Q: What is the target, and where is its site?

A: It is a DUF4351 domain-containing protein from Microcystis. The site is a mostly helical patch toward its C-terminus. All structures here are computed, so read every effect on binding as a prediction rather than a measurement.

Q: Here is the target sequence: MMTLSPELQSSLESKIKQFEEERTMPLISNMELRGRKIGEEIGELRGIERGKEIGVLEKSRDAIKTVLTVRFGQISSEIEEIIGKMTNPTILEELLKLAATANSLAEFRQSLARIQ

The binder starts as this nanobody: QVQLQESGGGLVQAGGSLRLSCAASGSSLSNYDSTWYRQAPGKQREWVATMYINGNIRYASSVEGRFTLSRDNAKNTVYLQMNSLKPEDTAVYYCNLELGDDEYWGQGTQVTVSS

Computed backbone of the complex, before any changes:
């Protein structure tokens, strides 16, 4: 089984660990602080949730590109842009599995041609 | 033995149109993925559009909606219709055919879009 380079694996693991350990703990003990702040917190939570969804897509796209680069060398701007447009996390997960198992970059590219 | 000849490049004002042609000889275009790439001075070669063997077509985000890829099997020629051209589209445009390990390139045609 071929692994990512030590530098890339360490960087990826560090970023994942940092994300999992970051927290915020605002304590709001005063009701007067209030209806306006509750509305602001709901909006902030929705923005954080949307940011997490976007971040998951970017990390999935980066992982696919990293695996393809490690296994096959540089990848074409065609492949980079097609992967960069994908917004379905289930398809990106299947592409990551294919990036790890394809026999060649040409095989990977032909599977991309079939995805709508 | 497959040979590609691009044509149709030139100078055009912003907002104008050009149609690039890539005529193939030595094999049928239908046996290959047909791709256009472009390269501006000092930049890396950039993917523009691909027509896959199965007939699906994909475009780079920078050209989607403005460029249209098509093929004439009788003339064994793929076309890139470029509308609403911008100065950013200025580049040498290259035609590429690919199937597995087989890959063929043309010599390129210059497109210059003046503001």
């Amino acid at each position: 089984m071929m692994t990512l380079s030590p530098e890339l694996q360490s960087s990826l693991e560090s970023k994942i660990k940092q994300f999992e350990e970051e927290r915020t703990m605002p304590l709001i003990s005063n009701m007067e602080l209030r209806g306006r702040k509750i509305g602001e917190e709901i909006g902030e939570l929705r923005g954080i949730e949307r940011g997490k969804e976007i971040g998951v897509l970017e990390k999935s796209r980066d992982a696919i590109k990293t695996v393809l680069t490690v296994r096959f060398g540089q990848i074409s701007s065609e492949i980079e842009e097609i992967i960069g447009k994908m917004t379905n996390p289930t398809i990106l997960e299947e592409l990551l599995k294919l990036a790890a198992t394809a026999n060649s970059l040409a095989e990977f590219r032909q599977s991309l041609a079939r995805i709508q | 033995q497959v040979q590609l000849q691009e044509s149709g490049g030139g100078l055009v004002q912003a907002g104008g149109s050009l149609r690039l042609s890539c005529a193939a000889s030595g094999s049928s275009l239908s046996n290959y993925d047909s791709t256009w790439y472009r390269q501006a001075p000092g930049k890396q070669r950039e993917w523009v559009a691909t027509m896959y063997i199965n007939g699906n077509i994909r475009y780079a985000s920078s050209v989607e909606g403005r460029f249209t890829l098509s093929r004439d099997n009788a003339k064994n020629t793929v076309y890139l219709q470029m509308n609403s051209l911008k100065p950013e589209d200025t580049a040498v445009y290259y035609c590429n055919l690919e199937l597995g390990d087989d890959e063929y390139w043309g010599q390129g045609t210059q497109v210059t879009v003046s503001s």

Numbering is sequential along each chain, not by an antibody scheme, and all mutations are in the binder. What does phenylalanine in place of Arg58, in CDR2, do in the first round?

A: It underperforms the start in silico. An aromatic ring replaces a positive charge, but neither design docks reliably, so contacts cannot say why.

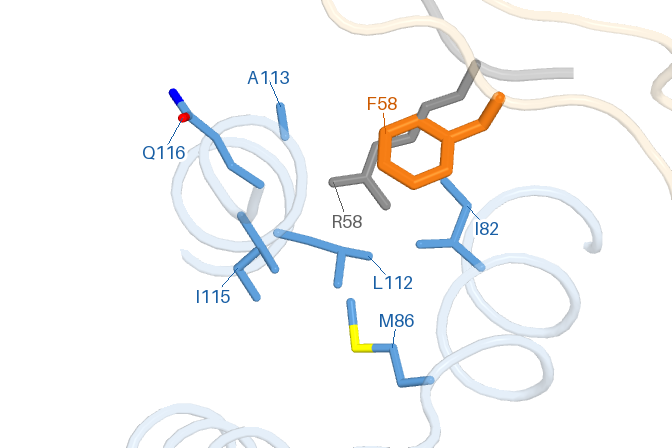
Phenylalanine (orange) in place of Arg58 (gray), with target residues including Ile82, Leu112 and Ile115 in blue. These views use one predicted model apiece and draw its polar contacts as dashes; the text counts only contacts that most of the models share.

Q: And alanine in place of Thr50, also in CDR2?

A: The mutation is predicted to be deleterious. It removes a hydroxyl and a methyl group, with no dependable pose to show what either does.

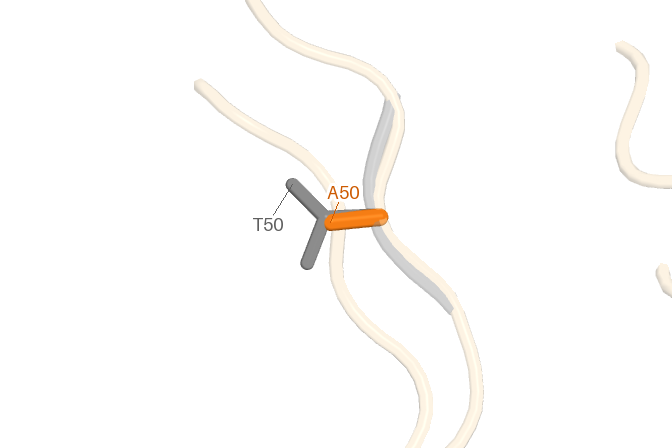
Alanine in place of Thr50, with the old binder overlaid on the new pose and no target residue near enough to draw.

Q: What about arginine in place of Tyr52 and phenylalanine in place of Tyr59 in CDR2, with alanine in place of Gly100 in CDR3?

A: Together they underperform in silico. Charge, aromatic surface and loop flexibility all change at once, and the docking remains uncertain.

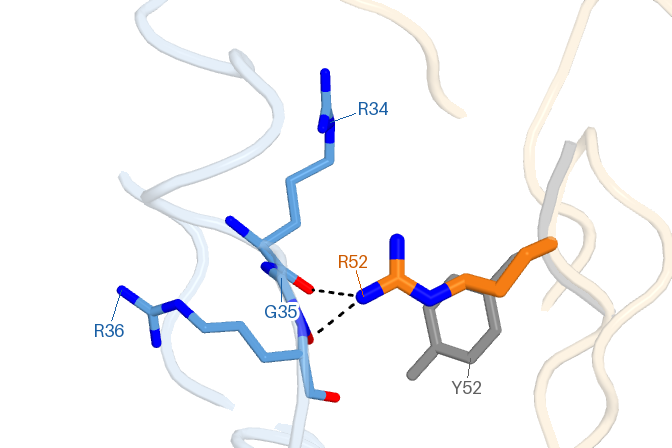
Arginine in place of Tyr52 near target Arg34, Gly35 and Arg36, with the old binder overlaid.

Q: How do histidine in place of Thr50, isoleucine in place of Tyr52 and, in CDR3, aspartate in place of Glu98 fare?

A: They are predicted to be deleterious. They reshape CDR2 and shorten an acidic side chain, but no reliable contacts explain the result.

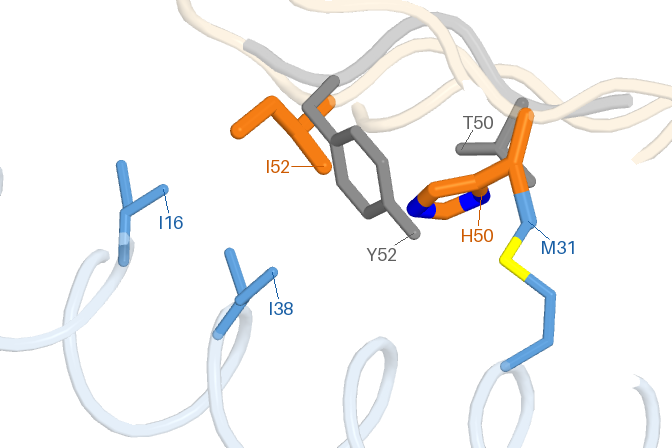
Isoleucine in place of Tyr52 and histidine in place of Thr50 near target Ile16, Met31 and Ile38, with the old binder overlaid.

Q: And phenylalanine in place of Tyr59, leucine in place of Glu98 and tyrosine in place of Gly100?

A: This variant underperforms in silico. The extra nonpolar surface does not give the binder a settled pose.

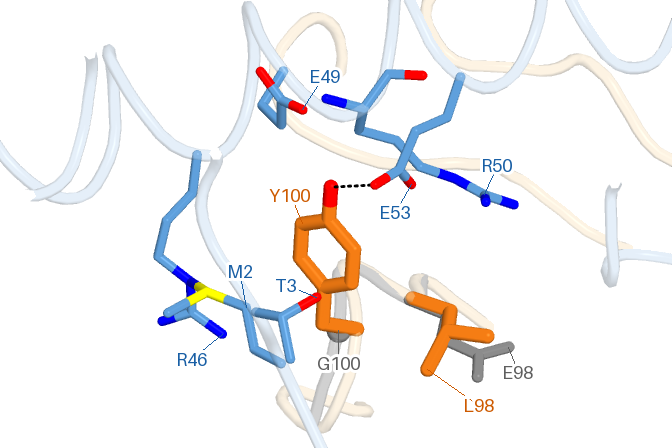
Tyrosine in place of Gly100 and leucine in place of Glu98 near target Arg46, Glu49 and Arg50, with the old binder overlaid.

Q: What does glutamate in place of Gly100 do alone?

A: It is predicted to be deleterious. CDR3 gains negative charge and loses backbone freedom, though without a trustworthy pose the cause stays open.

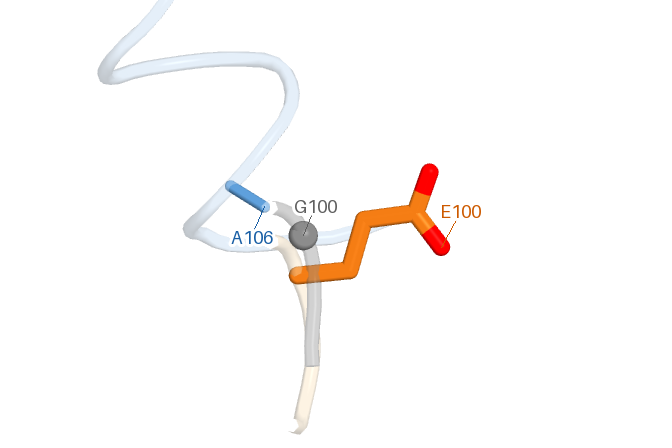
Glutamate in place of Gly100 near target Ala106.

Q: In CDR1, what about histidine in place of Asp33?

A: It underperforms the running best, still the starting design, in silico. A small acid becomes a larger, mostly neutral ring, and the docking is unresolved.

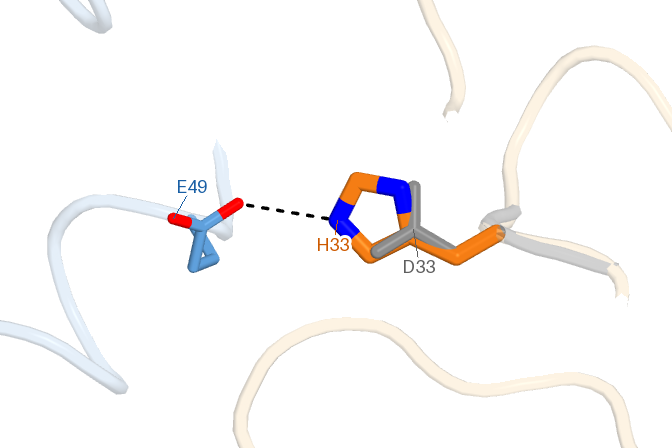
Histidine in place of Asp33 near target Glu49, with the old binder overlaid.

Q: And glycine in place of Asp33?

A: That is also predicted to be deleterious, again without a clear pose. Since larger and smaller residues both fall short, the aspartate itself may matter.

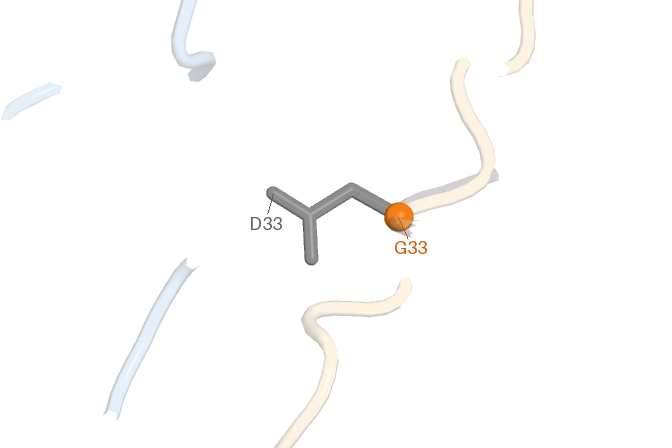
Glycine in place of Asp33, with the old binder overlaid and no target residue near enough to draw.

Q: The next round has glutamate in place of Asp33, phenylalanine in place of Tyr59 and leucine in place of Gly100. What happens?

A: The combination underperforms in silico. It keeps an acid at position 33, but uncertain docking and the accompanying mutations hide the effect of that longer side chain.

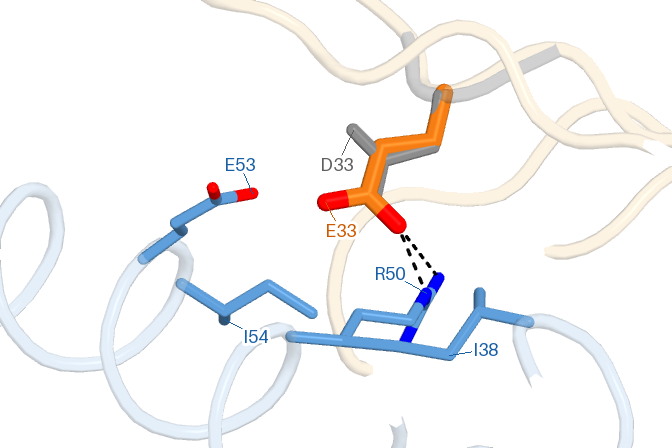
Glutamate in place of Asp33 near target Ile38, Arg50, Glu53 and Ile54, with the old binder overlaid.

Q: What of threonine in place of Asp33, with arginine in place of Asn54 and phenylalanine in place of Tyr59 in CDR2?

A: The set is predicted to be deleterious, so the start remains the running best. The binder's charge shifts toward positive, with no dependable contacts to interpret.

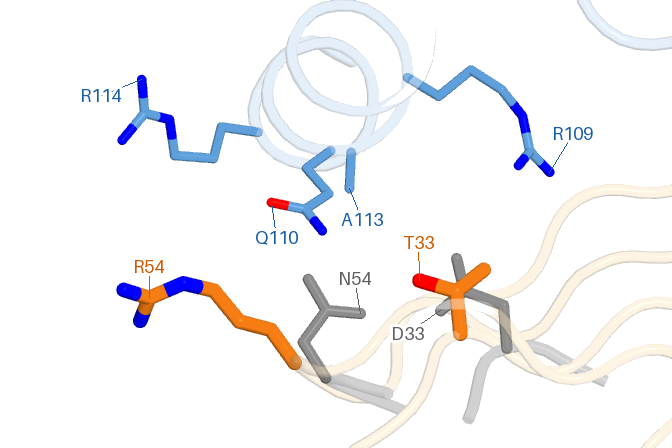
Threonine in place of Asp33 and arginine in place of Asn54 near target Arg109, Gln110, Ala113 and Arg114.

Q: And valine in place of Thr35, in CDR1?

A: The modelled interface improves greatly, and this becomes the running best. The binder now adopts a well-defined pose, with Val35 just brushing target Arg109. That slight contact hardly explains the gain. Exchanging a hydroxyl for a methyl group may instead help organize the binder's own surface.

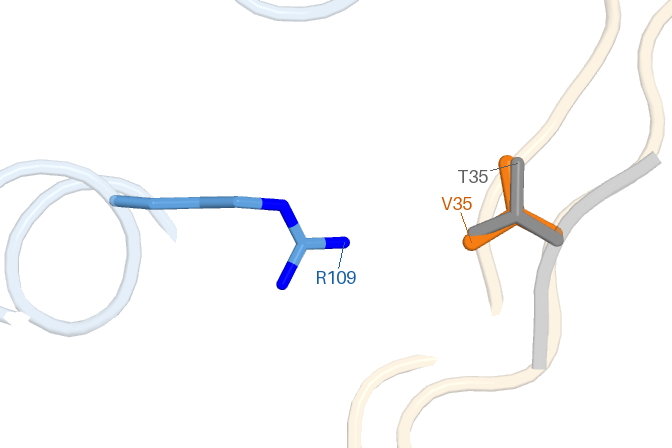
Valine in place of Thr35 near target Arg109.

Q: On that background, what about valine in place of Asn54, aspartate in place of Asn56 and threonine in place of Arg58, all in CDR2?

A: The modelled interface deteriorates sharply, and the defined pose is lost. In the running best, Asn54 grazes target Ala113 and Arg114, while Asn56 hydrogen-bonds to target Gln116 and the Ala113 backbone. Binder Arg58 rests against target Ile82 and hydrogen-bonds to the backbone of Leu112 and Ile115. Disrupting this network around the helix end probably matters, though no single mutation can be blamed.

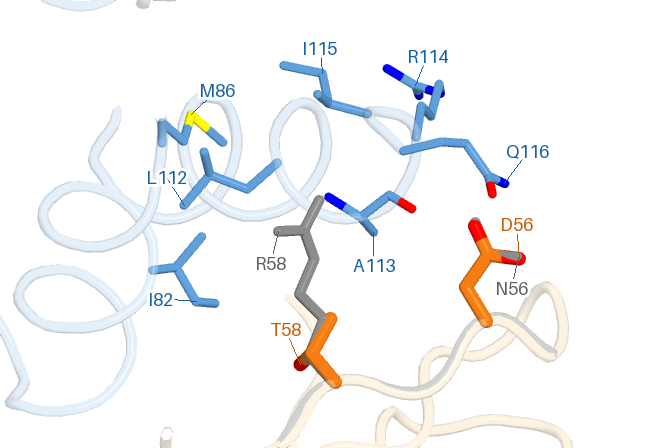
Threonine in place of Arg58 and aspartate in place of Asn56, overlaid on the earlier pose near target Ile82, Leu112, Ala113 and Gln116.

Q: What follows from threonine in place of Val35, with leucine in place of Glu98 and asparagine in place of Glu103 in CDR3?

A: The variant underperforms in silico, and its pose shifts. Position 35 loses its light touch on target Arg109. Leu98 still lies against that arginine but cannot form glutamate's salt bridge, and position 103 has no stable target contact either way. Given valine's earlier effect, the return to threonine is a plausible cause.

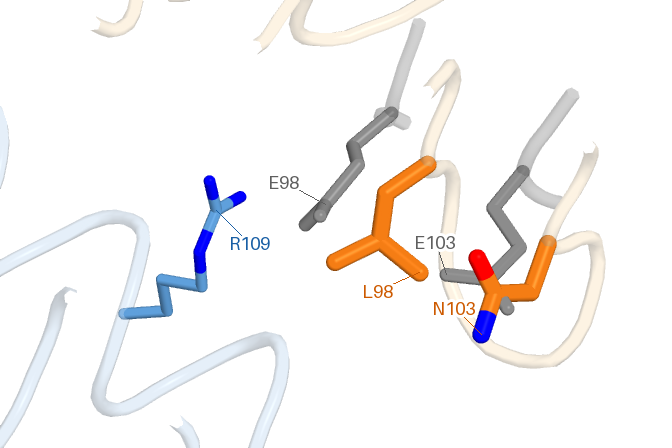
Leucine in place of Glu98 and asparagine in place of Glu103, with target Arg109.

Q: How about tyrosine in place of Gly100 alone?

A: It is predicted to be deleterious. Glycine only skims target Ala106, whereas tyrosine presses against target Glu107 and Gln110. Binder Asp33 gains a hydrogen bond to target Gln110, and binder Asn56 loses its bond to Gln116. These contacts do not clearly explain the decline; perhaps the loop needs glycine's flexibility.

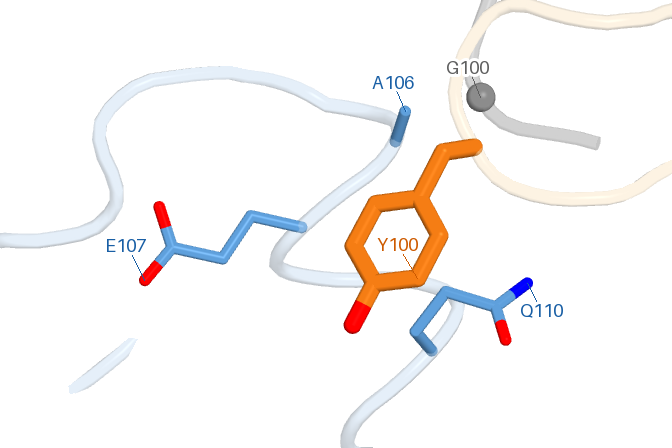
Tyrosine in place of Gly100 near target Ala106, Glu107 and Gln110.

Q: And phenylalanine in place of Tyr59 alone?

A: The mutation is predicted to be neutral and is not carried forward. Both residues hydrogen-bond to target Lys85 through their own backbone, so the hydroxyl seems dispensable. The bond from binder Asn56 to target Gln116 disappears at little apparent cost.

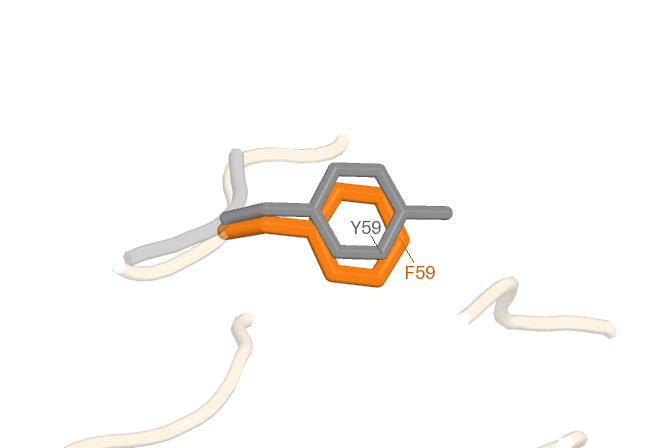
Phenylalanine in place of Tyr59, with no target residue near enough to draw.

Q: What about valine in place of Ile53 and methionine in place of Arg58 in CDR2, plus leucine in place of Glu98?

A: This design outperforms the running best in silico, and all three mutations are kept. Position 53 has no lasting target contact before or after. Met58 gives up arginine's hydrogen bonds but nestles against target Ile82 and Gln116, while binder Asn56 loses its bond to Gln116. Leu98 stays against target Arg109, giving up the salt bridge but also removing a negative charge near target Glu78. Reduced repulsion and nonpolar packing may outweigh the lost bonds, though this round isolates neither.

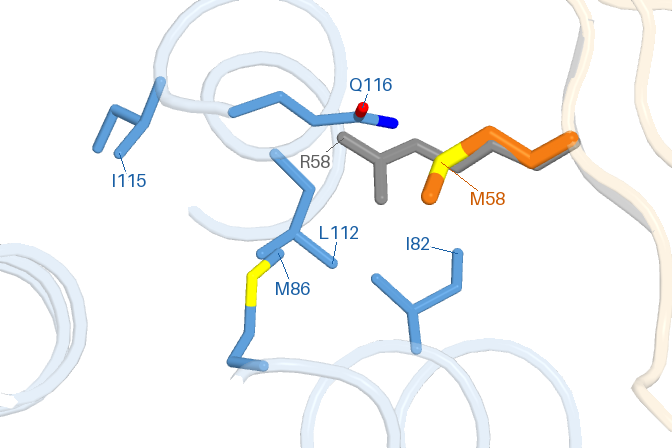
Methionine in place of Arg58 near target Ile82, Met86, Leu112, Ile115 and Gln116.

Q: And tryptophan in place of Tyr52, in CDR2?

A: The modelled interface improves by a wide margin, giving a new running best. Tyrosine lies against target Ala113, while tryptophan also reaches Arg109 and Leu112, so its broader ring probably covers this helix face better. Binder Asp33 also gains a hydrogen bond to target Gln110.

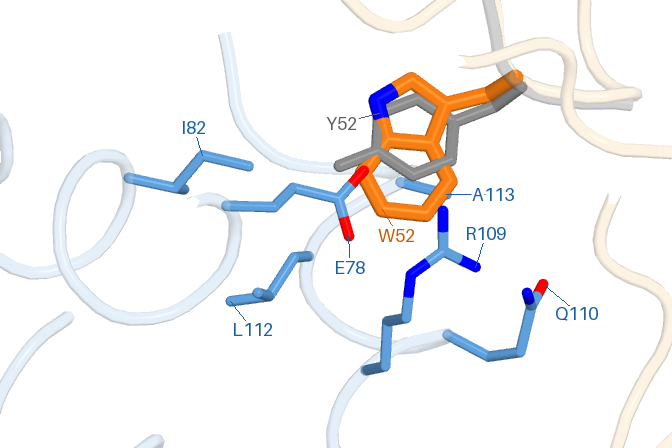
Tryptophan in place of Tyr52 near target Arg109, Gln110, Leu112 and Ala113.

Q: Which design is best overall?

A: The one carrying Val35, Trp52, Val53, Met58 and Leu98. It far outperforms the start in silico, with a confidently predicted interface. Its sequence is: QVQLQESGGGLVQAGGSLRLSCAASGSSLSNYDSVWYRQAPGKQREWVATMWVNGNIMYASSVEGRFTLSRDNAKNTVYLQMNSLKPEDTAVYYCNLLLGDDEYWGQGTQVTVSS

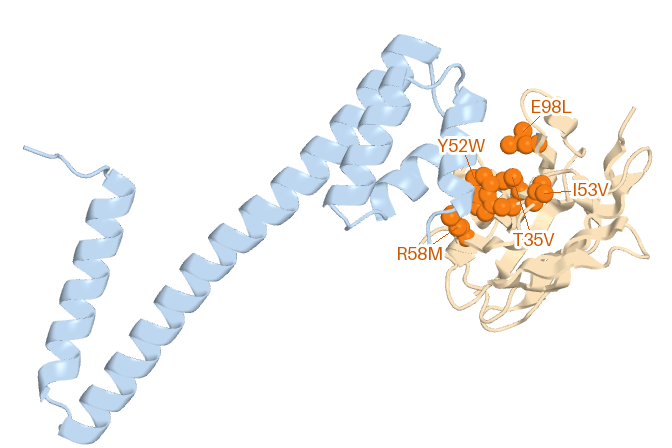
The final complex, with the target pale blue, the binder pale orange and side chains that differ from the start as orange spheres.

Q: So what does this target want from a binder?

A: The predictions most clearly favor a broad aromatic ring at binder position 52 and a small nonpolar valine at 35. As part of a group, they also favor nonpolar side chains at 58, against target Ile82 and Ile115, and at 98, against target Arg109.

Polar contacts surround these in the model. Binder Asp33 forms a salt bridge with target Arg109 and a hydrogen bond with Gln110, while binder Asn54 and Asn56 hydrogen-bond to the target's Ala113 backbone. Binder Thr50 bonds to target Glu78, and the Tyr59 backbone to target Lys85. The framework contributes too: Trp47 covers target Ser77, Glu78, Glu81 and Ile82, the Ser61 backbone bonds to target Glu81, and Glu64 pairs with target Lys85.

The predictions favor keeping Asp33, Thr50 and Gly100, and they argue against threonine at 35, a bulky ring at 100, or stripping the CDR2 hydrogen-bonding residues at 54, 56 and 58 all at once.